The target is ribonuclease M5 from Aneurinibacillus: MIVNKVIIVEGKTDKKRLEKIIAEPVEIICTNGTLSSYKLEELYSEAGDAEVYIFVDEDSSGRKLRAQLRQEFPCARHLYTRKSYAEIARTPYDYLAKILRDAYIEIDEAVIL

Starting nanobody, numbered sequentially: QVQLQESGGGLVQAGGSLRLSCAGSGRTSSILVMAWFRQAPGKEREFVSSIRLSTGSTVYRDSVKGRFTIARDNAANAVYLQMNSLKPEDTAVYYCAAAGEGRSSLYWGQGTQVTVSS

The predicted pose of the binder on its target:
């Protein structure tokens, strides 16, 4: 059985930050705002049988989005940045690496040196 | 859209070598990372090695470090996996994968069989 990894993030800046540090091919999907029924169908289709990770910002909109995604993907693994950083895009690479390593996602260690 | 094509698999004796190739075609300029995965029958797919195309930075699964070498040829839009000192445990279907910048950014090849006889 081949199992892809899918990371659901809030926006393009989050996606771009993760793309710079992740060292394996993963699908990174942006919600780009609120979750319509069309967007949810798109997420289900793209996720398929994948191992799903939810990694959204730690601000009020991110927490609301995470609550919705938890209902729709109850088996998903949740990743969190520190509240003081608030956004994935502003999270230091060494801290992002820790989060992703703990989730068994391959990291390009050269980026954090 | 990107298409990936693997080649170079086959049957080899333990201790032998193989070189896998993965050629990309289509909109390859957006590809950030290319990687090799492998899957033995009844096992989960596992990461083997990756290379970031812009920098040449490489990552290896611990069990293959020192035996496998990933390399890129950006002019040919290709990556290679040199596999030395092969063991029966390396027997698997090897898949090339790529991650790009755009929407629907994950691409897989069809796989190539590697069989290492004892």
């Amino acid at each position: 059985m081949i199992v892809n990894k899918v990371i659901i993030v809030e926006g393009k800046t989050d996606k771009k930050r993760l793309e710079k540090i992740i060292a394996e091919p993963v699908e990174i999907i942006c919600t780009n705002g609120t979750l319509s029924s069309y967007k949810l169908e798109e997420l289900y289709s793209e996720a398929g049988d994948a191992e799903v990770y939810i990694f959204v910002d730690e601000d009020s909109s991110g927490r609301k989005l995470r609550a919705q995604l938890r209902q729709e993907f109850p088996c998903a693994r949740h990743l969190y940045t520190r509240k003081s950083y608030a956004e994935i895009a502003r999270t230091p690479y060494d801290y992002l690496a820790k989060i992703l390593r703990d989730a068994y996602i391959e990291i390009d260690e050269a980026v954090i040196l | 859209q990107v298409q990936l094509q693997e080649s170079g698999g086959g049957l080899v004796q333990a201790g032998g070598s193989l070189r896998l190739s993965c050629a990309g075609s289509g909109r390859t300029s957006s590809i950030l990372v290319m990687a090799w995965f492998r899957q033995a029958p009844g096992k989960e797919r596992e990461f083997v090695s990756s290379i970031r195309l812009s920098t040449g930075s490489t990552v290896y699964r611990d069990s293959v470090k020192g035996r496998f070498t990933i390399a890129r040829d950006n002019a040919a839009n290709a990556v290679y996996l040199q596999m030395n000192s092969l063991k029966p445990e390396d027997t698997a279907v090897y898949y090339c994968a790529a991650a790009g910048e755009g929407r629907s950014s994950l691409y897989w090849g069809q796989g190539t069989q590697v069989t290492v006889s004892s």

All structures and binding changes here were computed, not measured in the lab.

## Step 1: positions 28 and 33

With Thr28→Asp and Val33→Met, both in CDR1, predicted affinity increased. Val33 had only grazed the target's Ile22, Ala23 and Glu24, whereas the longer, flexible methionine lay against its Ala23, Glu24 and Pro25. Binder position 28 made no stable contact either way, so better coverage of this target loop was the likelier cause, though neither swap was tried alone. Both were kept, and this design became the parent.

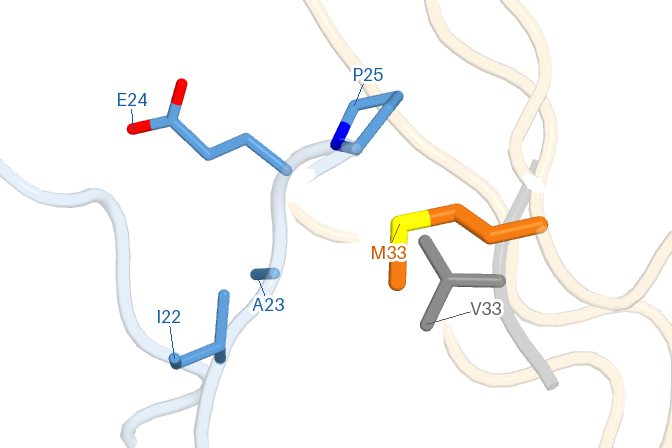
Val33→Met beside target Ile22 to Pro25, with the old side chain gray, the new one orange and target residues blue. In every panel, a dashed line is a polar contact in that particular model; a bond that most other predictions lack is treated as absent in the text.

## Step 2: positions 33 and 103

Met33→Asp, paired with Arg103→Tyr in CDR3, came out far behind the parent in the prediction. The variant could not be placed reliably on the target. Arg103 had made little contact in the parent, but Met33 had rested on target Glu24, where a short, negative aspartate might both lose packing and be repelled.

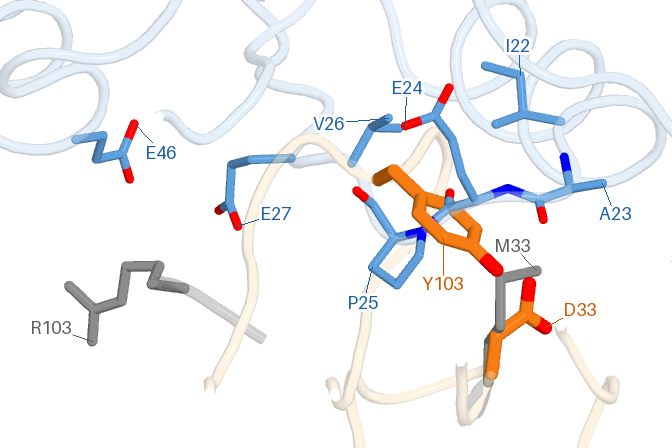
Arg103→Tyr and Met33→Asp overlaid on the parent's pose, with target Ile22 to Glu27 and Glu46.

## Step 3: positions 33 and 103 again

Computed binding went up with Met33→Leu and Arg103→Lys. Leucine covered the same loop residues as methionine. Where arginine had merely brushed target Glu27 and Glu46, lysine formed a salt bridge with Glu42 and leaned on Glu46, a natural match for an acidic patch. Binder Leu32 also regained a contact with target Glu19. Both swaps were carried forward.

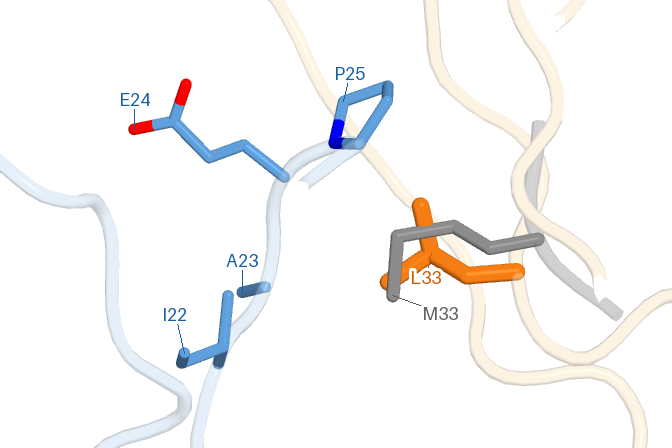
Met33→Leu next to target Ile22 to Pro25.

## Step 4: positions 33 and 106

Leu33→Ile and the CDR3 swap Leu106→Phe were expected to reduce affinity sharply, and were dropped. Isoleucine, which branches close to the backbone, held target Ala23 but lost Glu24 and Pro25. Phenylalanine stayed on target Pro25 to Glu27 but lost Asn4, and backbone hydrogen bonds from binder Ser104 and Ser105 to target Glu27 disappeared. Both positions remained hydrophobic, which suggested a problem of shape.

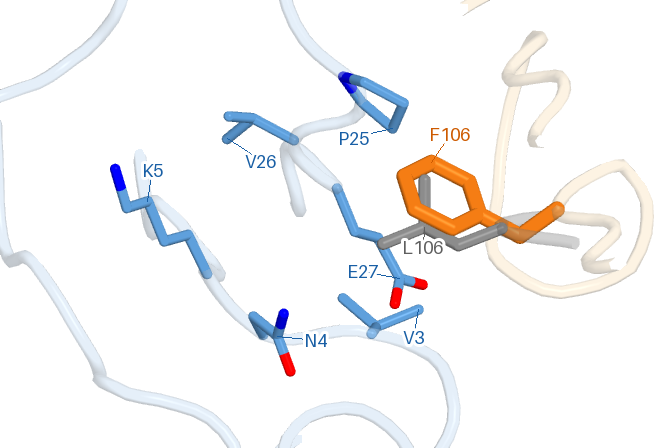
Leu106→Phe with target Val3 to Lys5 and Pro25 to Glu27.

## Step 5: positions 33, 53, 103 and 106

The combination of Leu33→Met, Leu53→Met, Lys103→Phe and Leu106→Val came out ahead in the prediction. Position 103 traded its salt bridge for a different site: the phenyl ring settled against target Glu19, Ile22, Val26 and Ile28, and its backbone hydrogen-bonded to that of Ile28. Burying a ring in this largely hydrophobic patch plausibly outweighed the lost charge pair.

Met33 kept the loop contacts, Val106 still covered target Pro25 to Glu27, and position 53 in CDR2 stayed off the interface. Elsewhere, binder Ala97 picked up target Pro25, and Gly102 replaced Glu101 in bonding to target Lys15. Credit could not be assigned to one swap, and all four entered the new parent.

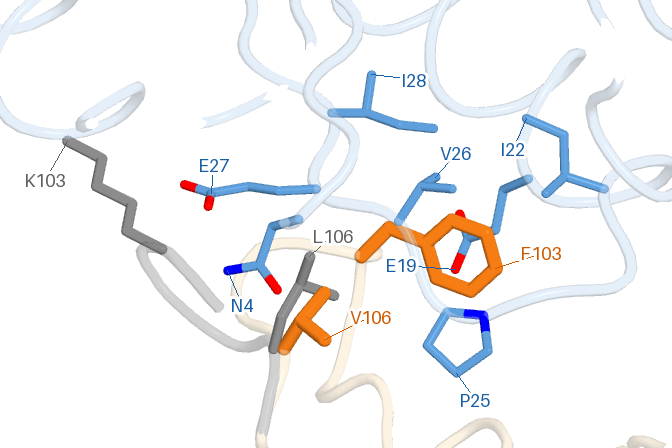
Lys103→Phe and Leu106→Val, with the old binder overlaid on the new pose, near target Asn4, Glu19, Ile22 and Pro25 to Ile28.

## Step 6: positions 50 and 102

Predicted affinity decreased steeply with Ser50→Arg in CDR2 and Gly102→Pro in CDR3, and no trustworthy complex emerged. In the parent, Ser50 hydrogen-bonded to the backbone of target Ala23, and the Gly102 backbone to target Lys15. Arginine may have been too large for the serine's space, while proline may have restricted the loop's shape.

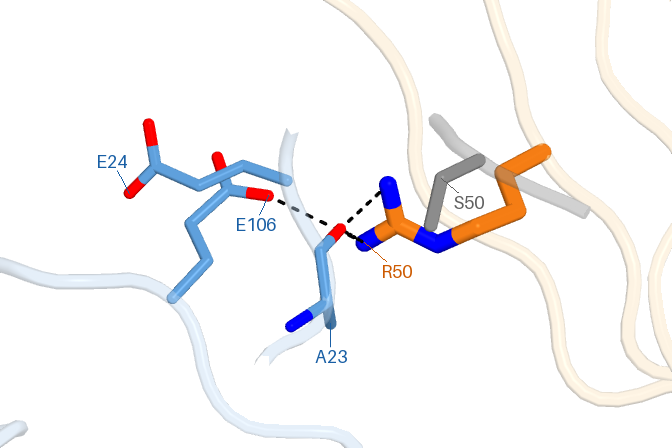
Ser50→Arg near target Ala23, Glu24 and Glu106.

## Step 7: positions 33 and 97

Met33→Tyr plus Ala97→Ile, at the base of CDR3, sent computed binding far down. The binding geometry was too uncertain to read. Both original residues had touched target Pro25, so adding bulk at both could have crowded it out.

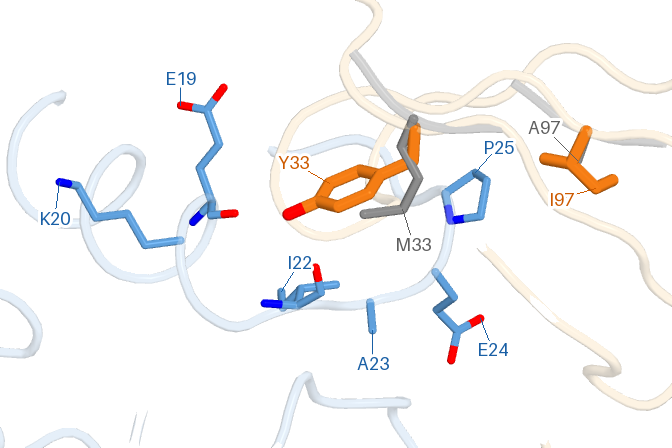
Met33→Tyr and Ala97→Ile superimposed on the parent's pose, with target Glu19, Lys20 and Ile22 to Pro25.

## Step 8: back to positions 33 and 103

The variant with Met33→Leu and Phe103→Tyr finished far behind in the prediction. The contacts did not explain so large a drop. Leucine kept methionine's partners, tyrosine kept phenylalanine's and added a hydrogen bond to the backbone of target Ile22, and only binder Val106's contact with target Glu27 was lost. Leucine had been acceptable in step 3, so one possibility was the cost of burying tyrosine's hydroxyl.

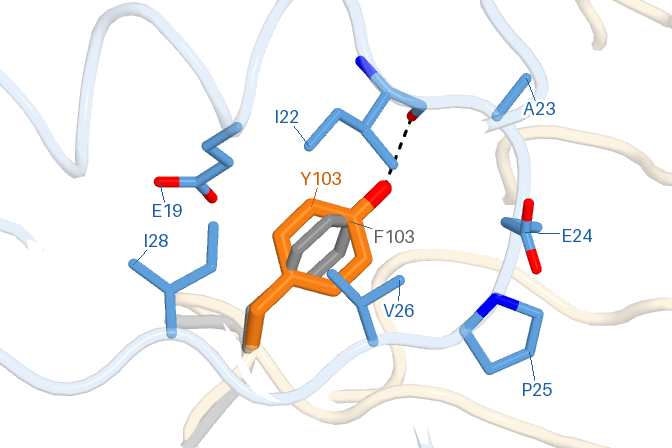
Phe103→Tyr among target Glu19, Ile22 to Val26 and Ile28.

## Step 9: positions 102 and 103

Together, Gly102→Pro and Phe103→Val were expected to reduce affinity greatly. Neither new residue held a lasting contact, so the ring's packing and the backbone bond to target Ile28 were gone. Binder Ser104 now bonded to target Lys15, but binder Glu101 sat near the similarly charged target Glu19. A stiffer loop with a smaller side chain apparently could not reach the hydrophobic patch.

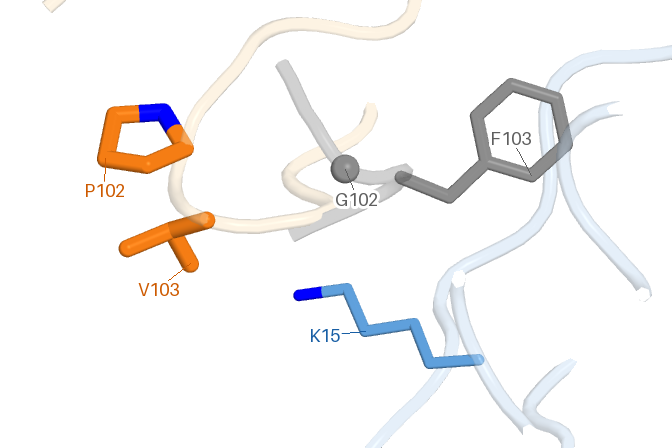
Phe103→Val and Gly102→Pro with target Lys15, the old binder overlaid on the new pose.

## Step 10: positions 59 and 102

Val59→Ala in CDR2 and Gly102→Ser left predicted affinity essentially unchanged, so the parent stayed. Alanine gave up most of valine's contact with target Ala23 and Asp108, while binder Arg52 gained a salt bridge to that aspartate, perhaps compensating. Serine preserved the backbone bond to target Lys15, so glycine was not essential there.

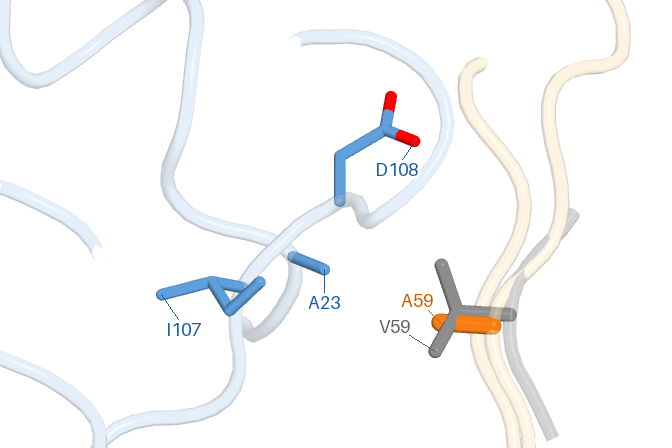
Val59→Ala beside target Ala23, Ile107 and Asp108.

## Step 11: positions 59, 102, 104 and 106

Computed binding went down heavily with Val59→Trp, Gly102→Lys, Ser104→Trp and Val106→Tyr. Without a dependable model of the complex, the cause stayed open. Three small residues had become large aromatics, possibly overfilling the interface, and the new lysine could have put a positive charge near target Lys15.

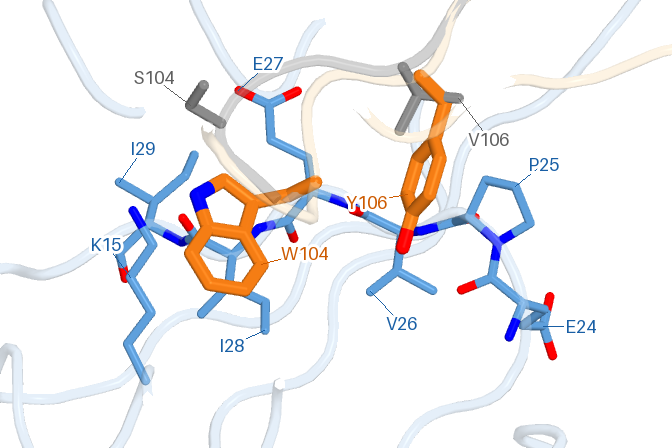
Val106→Tyr and Ser104→Trp placed on the parent's pose, with target Lys15 and Glu24 to Ile29.

## Step 12: positions 52 and 106

Arg52→Trp in CDR2, together with Val106→Glu, produced a large decrease in predicted affinity and no convincing bound arrangement. Arg52 had hydrogen-bonded to the backbone of target Glu19, Lys20 and Ile22, a network that tryptophan's single side-chain donor could hardly reproduce. Glutamate also replaced a hydrophobic residue lying against target Glu27, inviting repulsion. Either might have been enough.

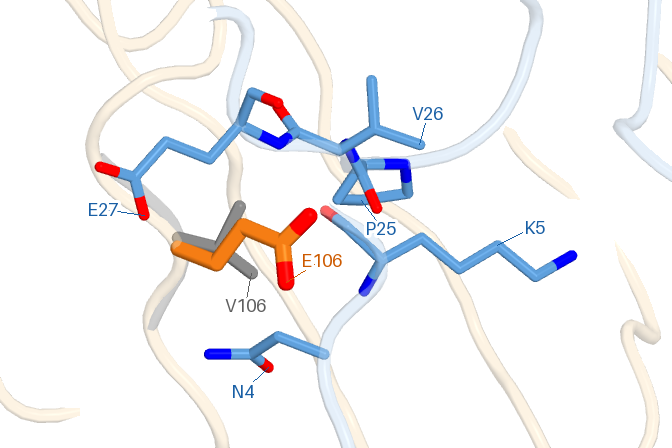
Val106→Glu overlaid on the parent's pose, with target Asn4, Lys5 and Pro25 to Glu27.

## Step 13: positions 32 and 57

Leu32→Tyr in CDR1 and Ser57→Tyr in CDR2 came out far behind in the prediction. Tyr32 gained packing against target Glu19, while Tyr57 exchanged serine's hydrogen bond to target Asp108 for contact with Ala110. Meanwhile, binder Val59 lost target Asp108, and Phe103 lost target Ile22 and Val26 while picking up Glu42. The added rings seemed to make new contacts at the expense of better ones.

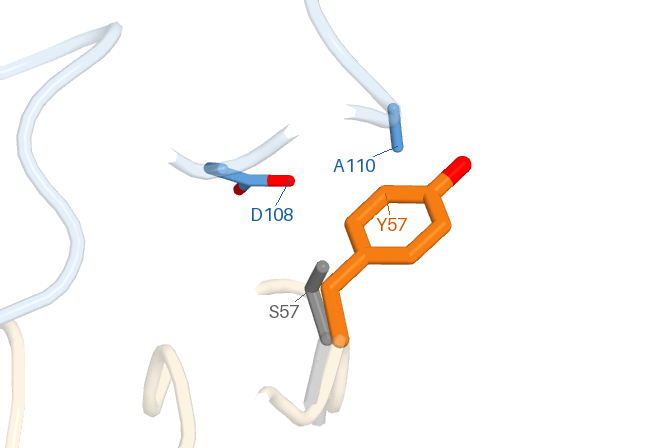
Ser57→Tyr with target Asp108 and Ala110.

## Step 14: positions 102 and 103 again

Computed binding held about level with Gly102→Asp and Phe103→Trp, and the parent was retained. Aspartate kept the backbone bond to target Lys15 and added a salt bridge to it, but also sat near the negative target Glu19. Tryptophan preserved most of phenylalanine's contacts, including the backbone bond, but missed target Ile22. Gains and losses may have cancelled.

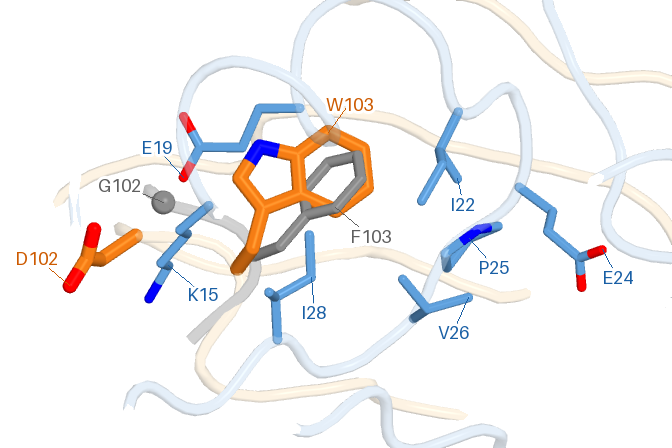
Phe103→Trp and Gly102→Asp among target Lys15, Glu19, Ile22, Glu24 to Val26 and Ile28.

## Step 15: positions 100 and 103

Predicted affinity decreased with the CDR3 swaps Gly100→Ser and Phe103→Gly. Position 100 had no consistent partner before or after. Gly103 only skimmed target Glu19, without the hydrophobic packing or the bond to target Ile28, making the missing ring the more likely cause.

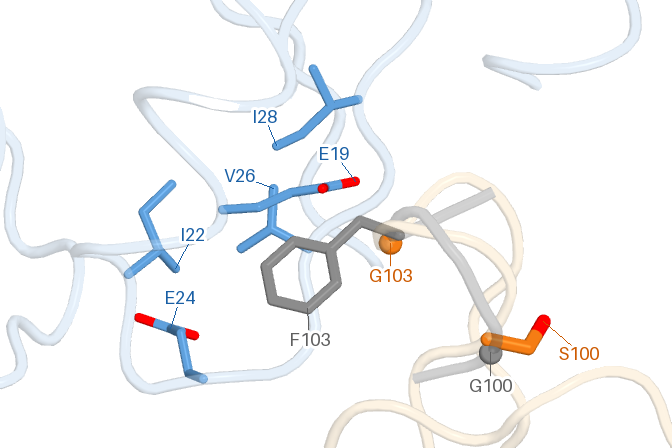
Phe103→Gly and Gly100→Ser with target Glu19, Ile22, Glu24, Val26 and Ile28.

## Step 16: positions 50 and 99

Ser50→Ile and the CDR3 swap Ala99→Arg were expected to reduce affinity severely, and the binder's placement was unresolved. Isoleucine had no hydroxyl to offer the backbone of target Ala23, and arginine put a long, charged chain where a methyl group had met target Pro25. Both sites probably had little spare room.

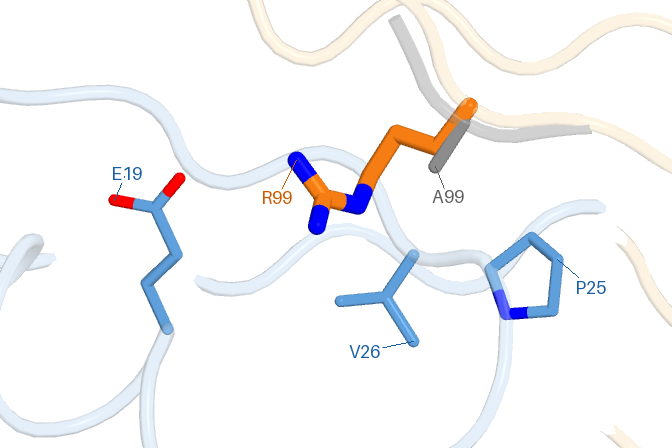
Ala99→Arg superimposed on the parent's pose, with target Glu19, Pro25 and Val26.

## The final design and what the target favored

The best design came from step 5 and finished far ahead of the start in the prediction, with a confidently modelled interface. Its net swaps were Thr28→Asp, Val33→Met, Leu53→Met, Arg103→Phe and Leu106→Val.

Final sequence: QVQLQESGGGLVQAGGSLRLSCAGSGRDSSILMMAWFRQAPGKEREFVSSIRMSTGSTVYRDSVKGRFTIARDNAANAVYLQMNSLKPEDTAVYYCAAAGEGFSSVYWGQGTQVTVSS

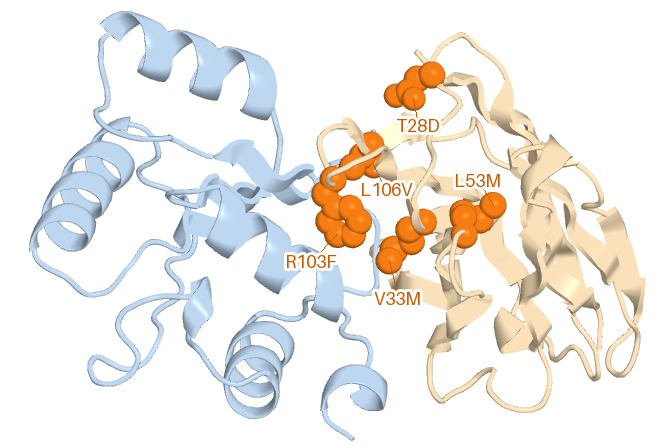
The final complex, with the target pale blue, the binder pale orange and side chains that differ from the start as orange spheres.

The predictions favored a snug hydrophobic surface around target Ala23 to Glu27, centered on Pro25. On the binder, that meant methionine or possibly leucine at 33, valine or leucine at 106, and Phe37 alongside small alanines at 35, 97 and 99. They also favored phenylalanine at 103, with tryptophan a possible substitute, against target Ile22, Val26 and Ile28.

Binder Ser50 and Arg52 supplied hydrogen bonds to the target backbone, and Ser57 one to target Asp108. Framework Arg45, Phe47 and Trp108 made further contacts but were never varied. Position 102 accepted glycine, serine or aspartate, and 59 tolerated alanine.

The predictions disfavored designs with proline at 102, extra bulk at 50, 57, 97 or 99, tryptophan at 52, acidic or aromatic residues at 33 or 106, isoleucine at 33, and tyrosine or small residues at 103. Each of these arrived with other swaps, so the individual warnings remained inferences.